Engineer: The target is dihydrodipicolinate reductase from Rhodobacterales, possibly just one domain of it: MKLSGFLKALAVGITLTVPAMAQQVGRITSEEVFRAYALNRLWLADGGQVEIFADGRLRADWGGRILNAQWQWDAQRQMMCREGDFDGAARPYECQIISLTETGMSISRFEGRGPTFRFVEAVE

The starting nanobody, numbered sequentially along its chain, is: QVQLVESGGGSAQPGGSLRLSCAVSGSGASIYVIGWFRQAPGKQRELVARISVADGSTNYADSVKGRFTISRDNGWNTVYLQSNSLKPEDSAVYYCNVIAWNYPSGELEVYWGQGTQVTVSS

Predicted structure:
């Protein structure tokens, strides 16, 4: 059973919820959901932001260091994959797990084996 | 699953208003995001507005901020798009959509309505 965005503390056998942090709703496994949810929006993380464009461009700004990439959906992996340039250095092809969270989106690098970055959609 | 039916489209003069409605029905899914997209001839379908069921937060395309308002009834049976100060560039087919967790498949799925035409005279 999923619990909607609120901290719940239970005795032994605790289902932990993290206050003020997004709960994962579910992995995005299809290109159609990915395109409907993630594209052409400004996504904000601690220390950075990302935009993923319908035309295949991806741009992120991490403290003034810029990732410029091309993305595609890999249906067999059920992942978004991208390749490009980070602040002048090549950023090789890499597939990433994309999930919908209660407050936005998360991206897990290296096919889910690397760090997870959590984003909220920029408002107004 | 989820069925969506748009209504309220039609013709308007520049500066006019239209209220679009999206009737949401079905079963076997938990709805997380409801939105409005539009597609003009020769253009890609683009997000206009959306609302998160979890916290009620809304987001708008820059081109409609201050003019369009997304809202819903208490039961999430109908979602509305109040479209004020209409411009010829707002002419498009407007689609509502839903992103939901579909219990039988165990996946997030997107559902689309049939679309409703909005035409603003130039």
């Amino acid at each position: 059973m999923k619990l909607s965005g609120f901290l719940k503390a239970l005795a032994v056998g605790i289902t932990l919820t993290v206050p003020a942090m997004a709960q994962q709703v579910g992995r995005i496994t299809s290109e159609e959901v990915f395109r409907a949810y993630a594209l052409n929006r400004l996504w904000l993380a601690d220390g950075g932001q990302v935009e993923i464009f319908a035309d295949g461009r991806l741009r992120a700004d991490w403290g003034g260091r810029i990732l410029n990439a091309q993305w595609q959906w890999d249906a067999q992996r059920q992942m978004m994959c991208r390749e490009g340039d980070f602040d002048g250095a090549a950023r090789p092809y890499e597939c990433q797990i994309i999930s919908l969270t209660e407050t936005g989106m998360s991206i897990s690098r290296f096919e889910g084996r690397g760090p997870t970055f959590r984003f909220v959609e920029a408002v107004e | 699953q989820v069925q969506l039916v748009e209504s309220g489209g039609g013709s308007a003069q520049p500066g006019g208003s239209l209220r679009l409605s999206c009737a949401v029905s079905g079963s076997g899914a938990s709805i997380y995001v409801i939105g409005w997209f539009r597609q003009a001839p020769g253009k890609q379908r683009e997000l206009v507005a959306r609302i998160s069921v979890a916290d009620g937060s809304t987001n708008y395309a820059d081109s409609v901020k201050g003019r369009f308002t997304i809202s819903r009834d208490n039961g999430w049976n109908t979602v509305y798009l109040q479209s004020n100060s209409l411009k010829p560039e707002d002419s498009a087919v407007y689609y509502c959509n839903v992103i939901a967790w579909n219990y039988p498949s165990g996946e997030l799925e997107v559902y689309w309505g049939q679309g409703t035409q909005v035409t603003v005279s130039s």

All structures and outcomes here are computed predictions, with no binding measured. How does Tyr32Leu/Arg50Leu fare?

Analyst: Predicted binding is far weaker, with no reliable placement for the mutant. In the starting binder, CDR1's Tyr32 rests against target Val25. CDR2's Arg50 lies against target Tyr37, hydrogen-bonds to its backbone and forms a salt bridge with target Glu121. Leucine cannot make those polar links, though either mutation could be responsible.

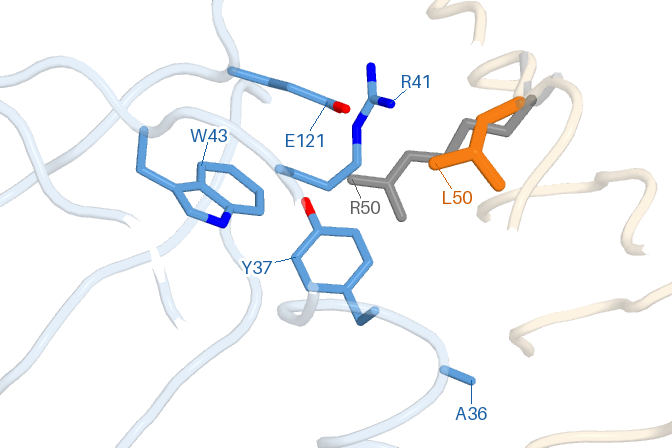
Arg50Leu overlaid on the earlier pose near Tyr37, Arg41 and Glu121, with the old side chain gray, the new orange and target residues blue. Dashes in these pictures mark polar contacts in a single prediction; some don't hold up in repeat predictions, and the text doesn't count them.

Engineer: What about Asn59Arg/Val110Leu?

Analyst: It ranks far lower. In CDR2, Arg59 replaces a hydrogen bond to target Glu121 with salt bridges to Glu121 and Glu124. In CDR3, Leu110 keeps target Glu32 but exchanges Val33 for Ala36. The binder moves, and its Leu47 and Arg50 lose their packing against target Arg41 and Tyr37 respectively, which may outweigh the new bridges.

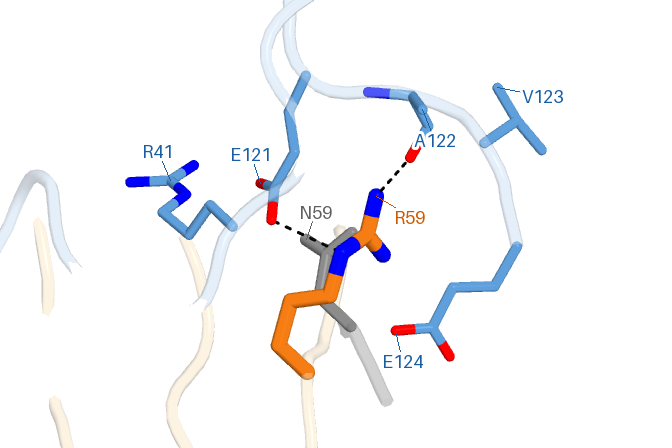
Asn59Arg with target Arg41, Glu121 and Glu124.

Engineer: And Asn59Asp/Trp101Gln?

Analyst: A large predicted loss. Asp59 pairs with target Arg41 but puts negative charge beside Glu121, its former hydrogen-bond partner. In CDR3, Gln101 only grazes target Val25 and Gly26, whereas tryptophan's broad ring covers Gly26. The binder shifts and sheds the same Leu47 and Arg50 packing.

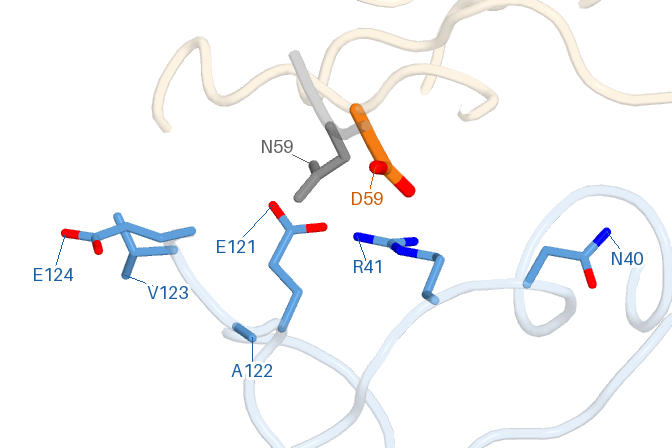
Asn59Asp with target Arg41 and Glu121.

Engineer: What does Arg50Met/Trp101Glu do?

Analyst: It is predicted to be very damaging, and the docking becomes uncertain. Methionine is long but cannot bridge to target Glu121, while glutamate puts a charge where a ring meets target Gly26. Both plausibly hurt.

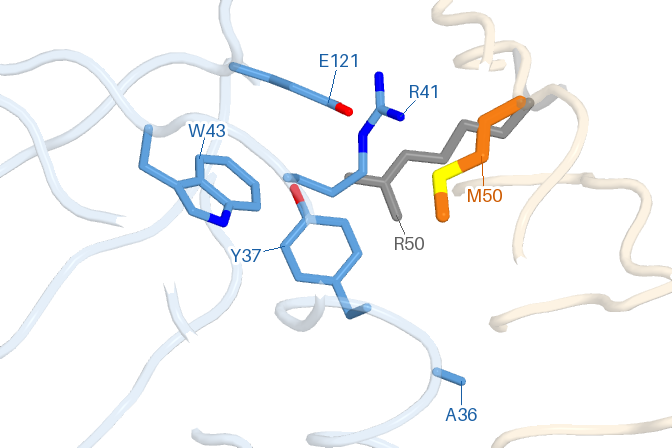
Arg50Met overlaid on the earlier pose near target Tyr37 and Glu121.

Engineer: Ile99Leu/Glu109Thr, both in CDR3?

Analyst: Predicted binding is much weaker, without a dependable arrangement. Ile99 sits against Ala36 and Tyr37 on a target helix, while Glu109 only brushes target Val33. Leucine's different branching may fit poorly, but the mutations aren't separated.

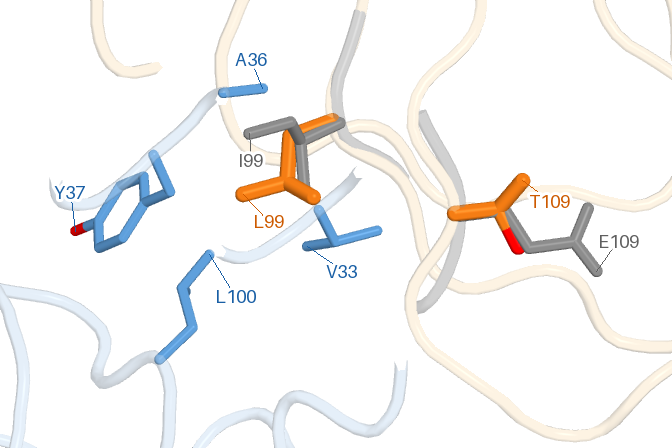
Ile99Leu/Glu109Thr overlaid on the earlier pose near target Val33, Ala36 and Tyr37.

Engineer: How about Tyr32Leu/Ser52Asp?

Analyst: This ranks far lower and cannot be placed reliably. The binder loses its ring against target Val25. In CDR2, Ser52 skims target Glu102, so aspartate there might be repelled.

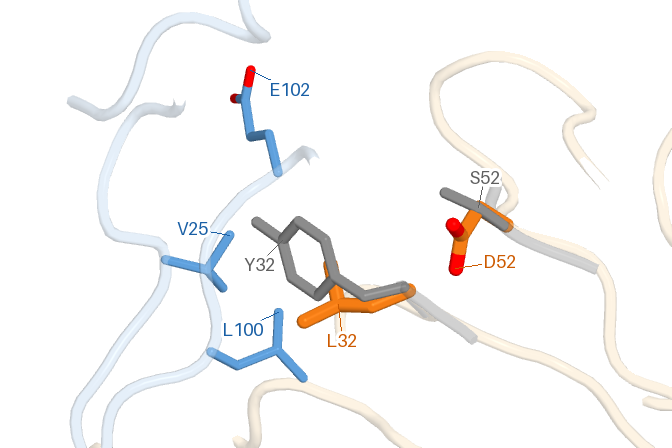
Tyr32Leu/Ser52Asp overlaid on the earlier pose near target Val25, Leu100 and Glu102.

Engineer: And Ser52Asn/Ile99Ser?

Analyst: The predicted loss is large, with no trustworthy complex. Ser52 has little contact to lose, so I suspect the small, polar Ser99, which would leave target Ala36 and Tyr37 less covered.

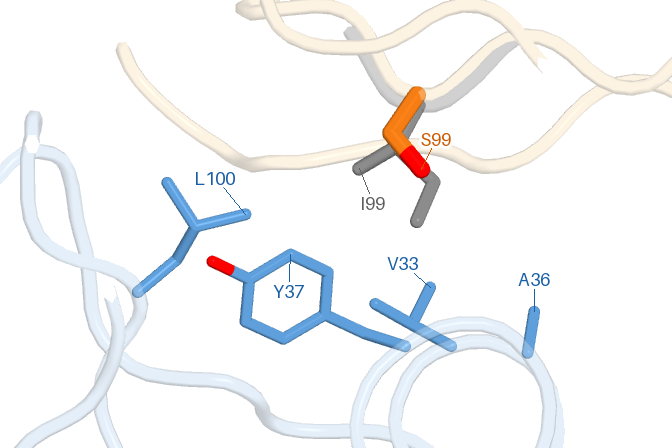
Ile99Ser overlaid on the earlier pose near target Ala36 and Tyr37.

Engineer: What happens with Arg50Gln alone?

Analyst: It is predicted to bind far more weakly, and its position is unresolved. This isolates the binder's Arg50. Glutamine can hydrogen-bond, but apparently cannot replace the reach and charge that serve target Tyr37 and Glu121 together.

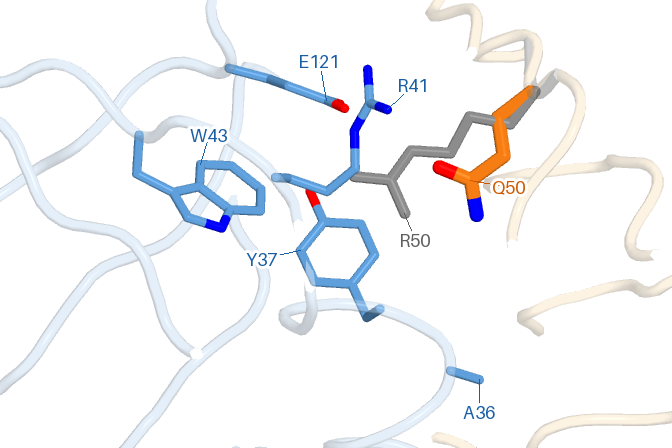
Arg50Gln overlaid on the earlier pose near target Tyr37, Arg41 and Glu121.

Engineer: Val33Ile/Glu107Gln?

Analyst: Predicted binding is stronger, making this the running best. In CDR1, Ile33 still meets target Tyr37, and in CDR3, Gln107 keeps the hydrogen bond to target Thr29. A fuller hydrophobic fit or the removed charge could help, but the unchanged contacts don't explain the gain.

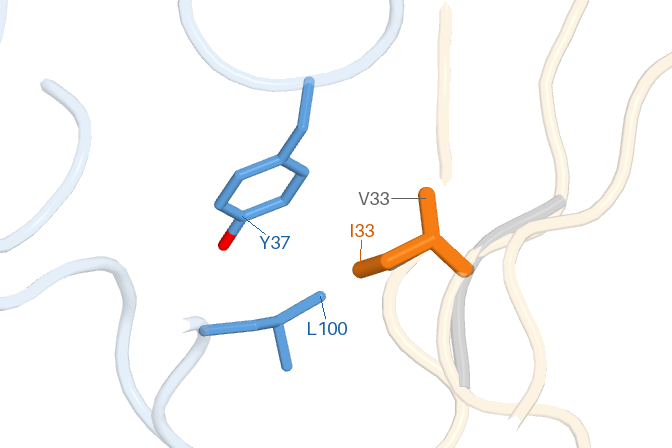
Val33Ile with target Tyr37 and Leu100.

Engineer: On that background, what about Ile99Trp/Val110Ile?

Analyst: It ranks far lower, with no convincing docking. The binder's Ile99 and Val110 both lie against the target helix bearing Glu32, Val33, Ala36 and Tyr37. Extra bulk, especially tryptophan's, may not fit there.

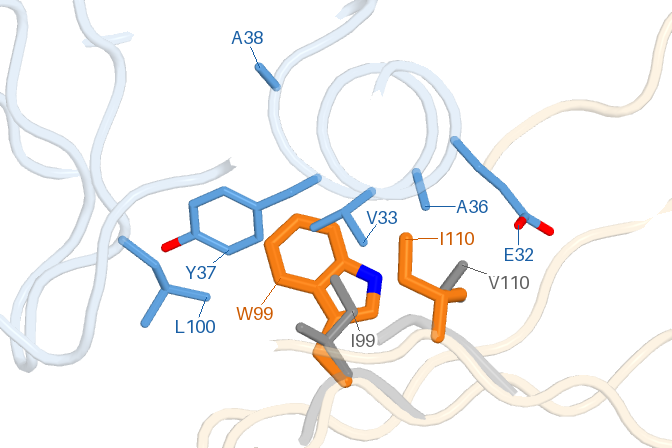
Ile99Trp/Val110Ile overlaid on the earlier pose near target Glu32, Val33, Ala36 and Tyr37.

Engineer: And Ser52Arg?

Analyst: It is predicted to be advantageous and joins the running best. Serine has no consistent partner here, whereas arginine hydrogen-bonds to target Tyr37, leans against Thr103 and forms a salt bridge with Glu121. Its length and branched, charged tip seem to let it engage all three.

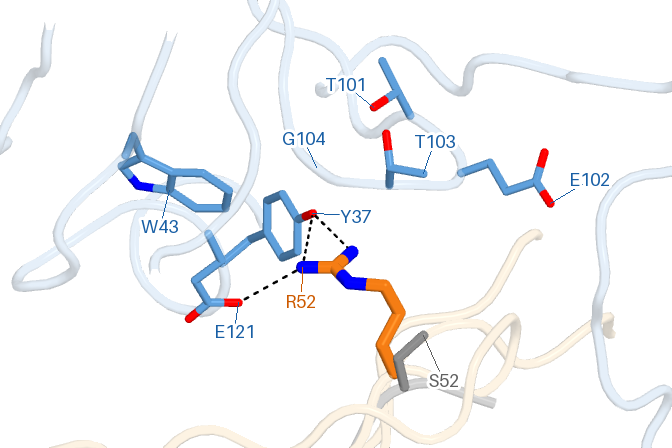
Ser52Arg with target Tyr37, Thr103 and Glu121, the old binder overlaid on the new pose.

Engineer: What does Ser30Val/Arg52Lys do?

Analyst: Predicted binding is weaker. CDR1's position 30 loses only a glancing contact with target Leu16. Lys52 gives up target Tyr37 and Thr103 and scarcely reaches Glu121, while the binder's Asn59 loses its hydrogen bond to that glutamate. Positive charge alone seems insufficient at 52.

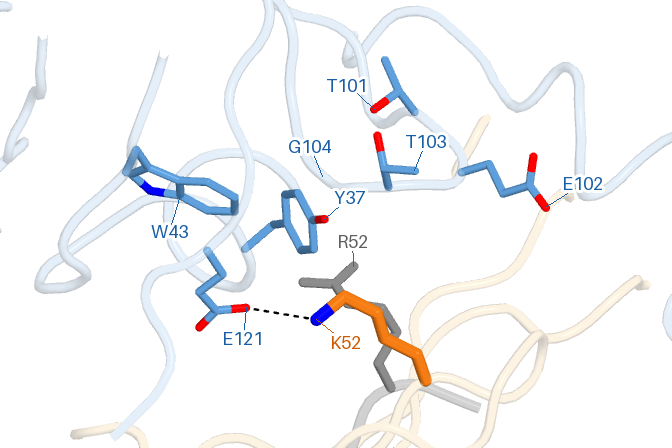
Arg52Lys with target Tyr37, Thr103 and Glu121.

Engineer: How does Arg50Val compare?

Analyst: A large predicted loss. Valine touches target Arg41 but abandons the Glu121 salt bridge, the Tyr37 packing and the backbone hydrogen bonds to Ala36 and Tyr37. The binder resettles, its Arg52 leaving target Thr103 and its Asn59 bonding to target Ala122's backbone instead of Glu121. Arg52 apparently cannot stand in for Arg50.

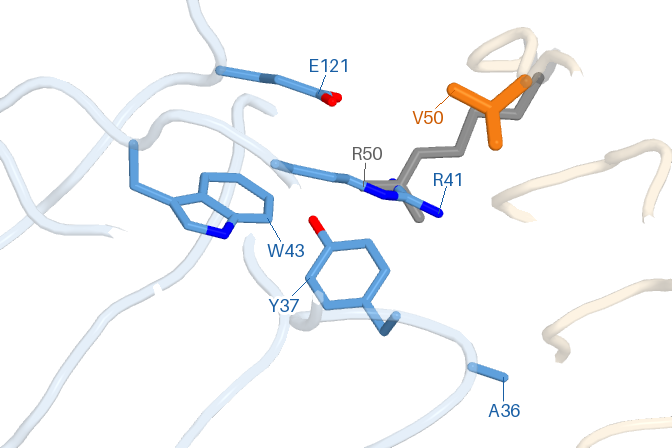
Arg50Val with target Ala36, Tyr37, Arg41 and Glu121.

Engineer: Ala29Ser?

Analyst: It is predicted to be tolerated, ranking about level, and isn't carried forward. Neither side chain at this CDR1 position consistently reaches the target, so the added hydroxyl probably has little to do.

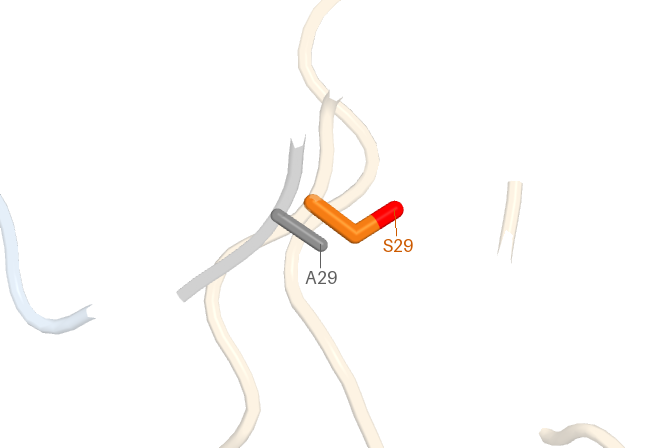
Ala29Ser, with no target residue near enough to draw.

Engineer: And Tyr32Phe/Arg50Lys?

Analyst: That mutant ranks lower. Phe32 keeps target Leu100, which Tyr32 now contacts, and adds Val25. Lys50 preserves the salt bridge to target Glu121 but loses the Tyr37 packing and backbone hydrogen bonds, and the binder moves. This suggests Arg50 contributes more than charge, though Phe32 may share the blame.

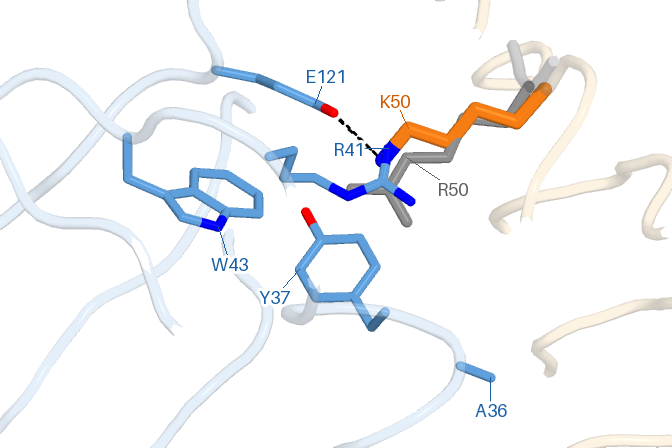
Arg50Lys with target Ala36, Tyr37 and Glu121.

Engineer: What about Tyr32His/Asn97Ser?

Analyst: A predicted gain, and both mutations enter the running best. The binder repositions, with His32's smaller ring meeting target Val25 as well as Leu100. At CDR3's base, Ser97 drops asparagine's faint contact with target Ala36. Phe32 reaches the same pair in a lower-ranked mutant, so those contacts alone don't establish the cause.

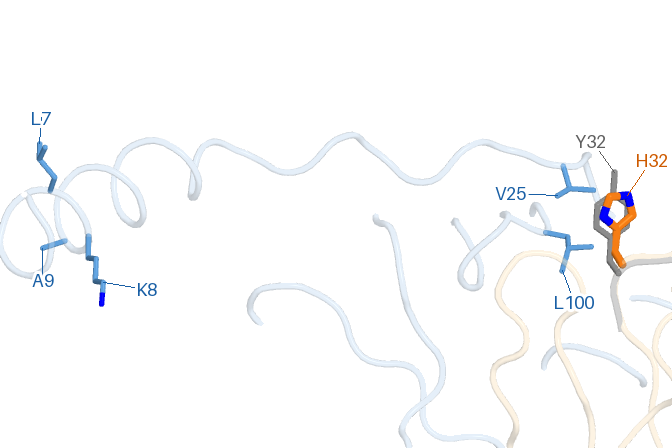
Tyr32His with target Val25 and Leu100.

Engineer: Ile33Phe?

Analyst: It is predicted to bind more weakly. Like isoleucine, phenylalanine contacts target Tyr37 and Leu100. The binder's Asn59 gains a hydrogen bond to target Arg41, but its Arg52 loses the one to Tyr37. The larger ring may disturb that neighboring link.

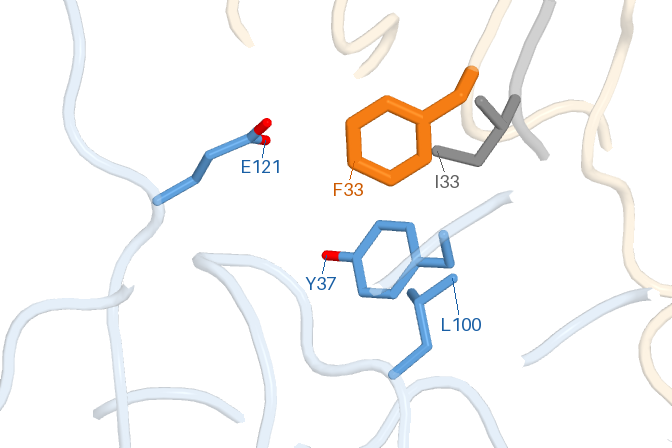
Ile33Phe with target Tyr37, Leu100 and Glu121.

Engineer: And Asn59Leu/Ile99Ser?

Analyst: Predicted binding is far weaker, with no credible placement. Leu59 cannot hydrogen-bond to target Glu121, and Ser99 removes hydrophobic bulk beside target Tyr37. Either could account for it.

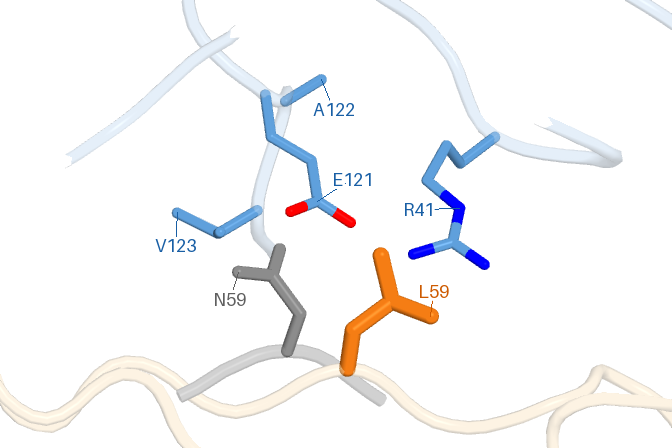
Asn59Leu overlaid on the earlier pose near target Arg41 and Glu121.

Engineer: Which design is best overall?

Analyst: The one carrying Tyr32His/Val33Ile/Ser52Arg/Asn97Ser/Glu107Gln, which ranks far higher than the start and has a confidently predicted interface: QVQLVESGGGSAQPGGSLRLSCAVSGSGASIHIIGWFRQAPGKQRELVARIRVADGSTNYADSVKGRFTISRDNGWNTVYLQSNSLKPEDSAVYYCSVIAWNYPSGQLEVYWGQGTQVTVSS

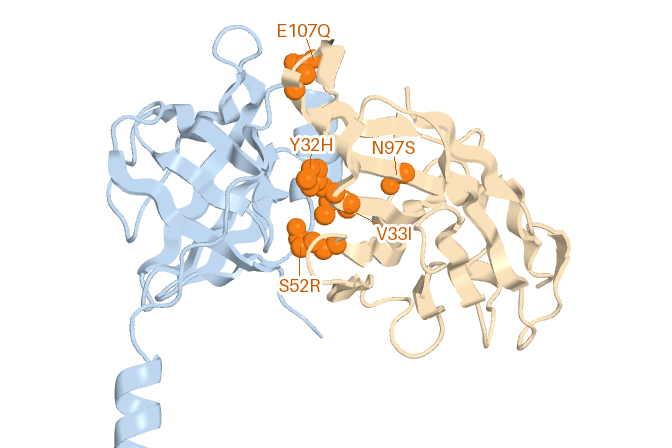
The final complex, target pale blue and binder pale orange, with side chains that differ from the start as orange spheres.

Engineer: What does this target want from a binder?

Analyst: The predictions favor arginines at binder positions 50 and 52, both engaging target Tyr37 and Glu121, with a neutral hydrogen-bonding Asn59 alongside. These arginines have the clearest support, from single mutations.

Around them, the favored design has moderate hydrophobic side chains: Ile33 against target Tyr37 and Leu100, Ile99 against Tyr37, and Val110 against Glu32 and Val33. Its His32 ring meets target Val25 and Leu100, Trp101 covers Gly26, and polar Gln107 bonds to Thr29. Evidence for these comes mostly from paired mutations.

The predictions argue against replacing either arginine, even with lysine, and against phenylalanine at 33. Every mutant altering 59, 99, 101 or 110 ranks far lower, although always with a second mutation, so those positions are best left as they are.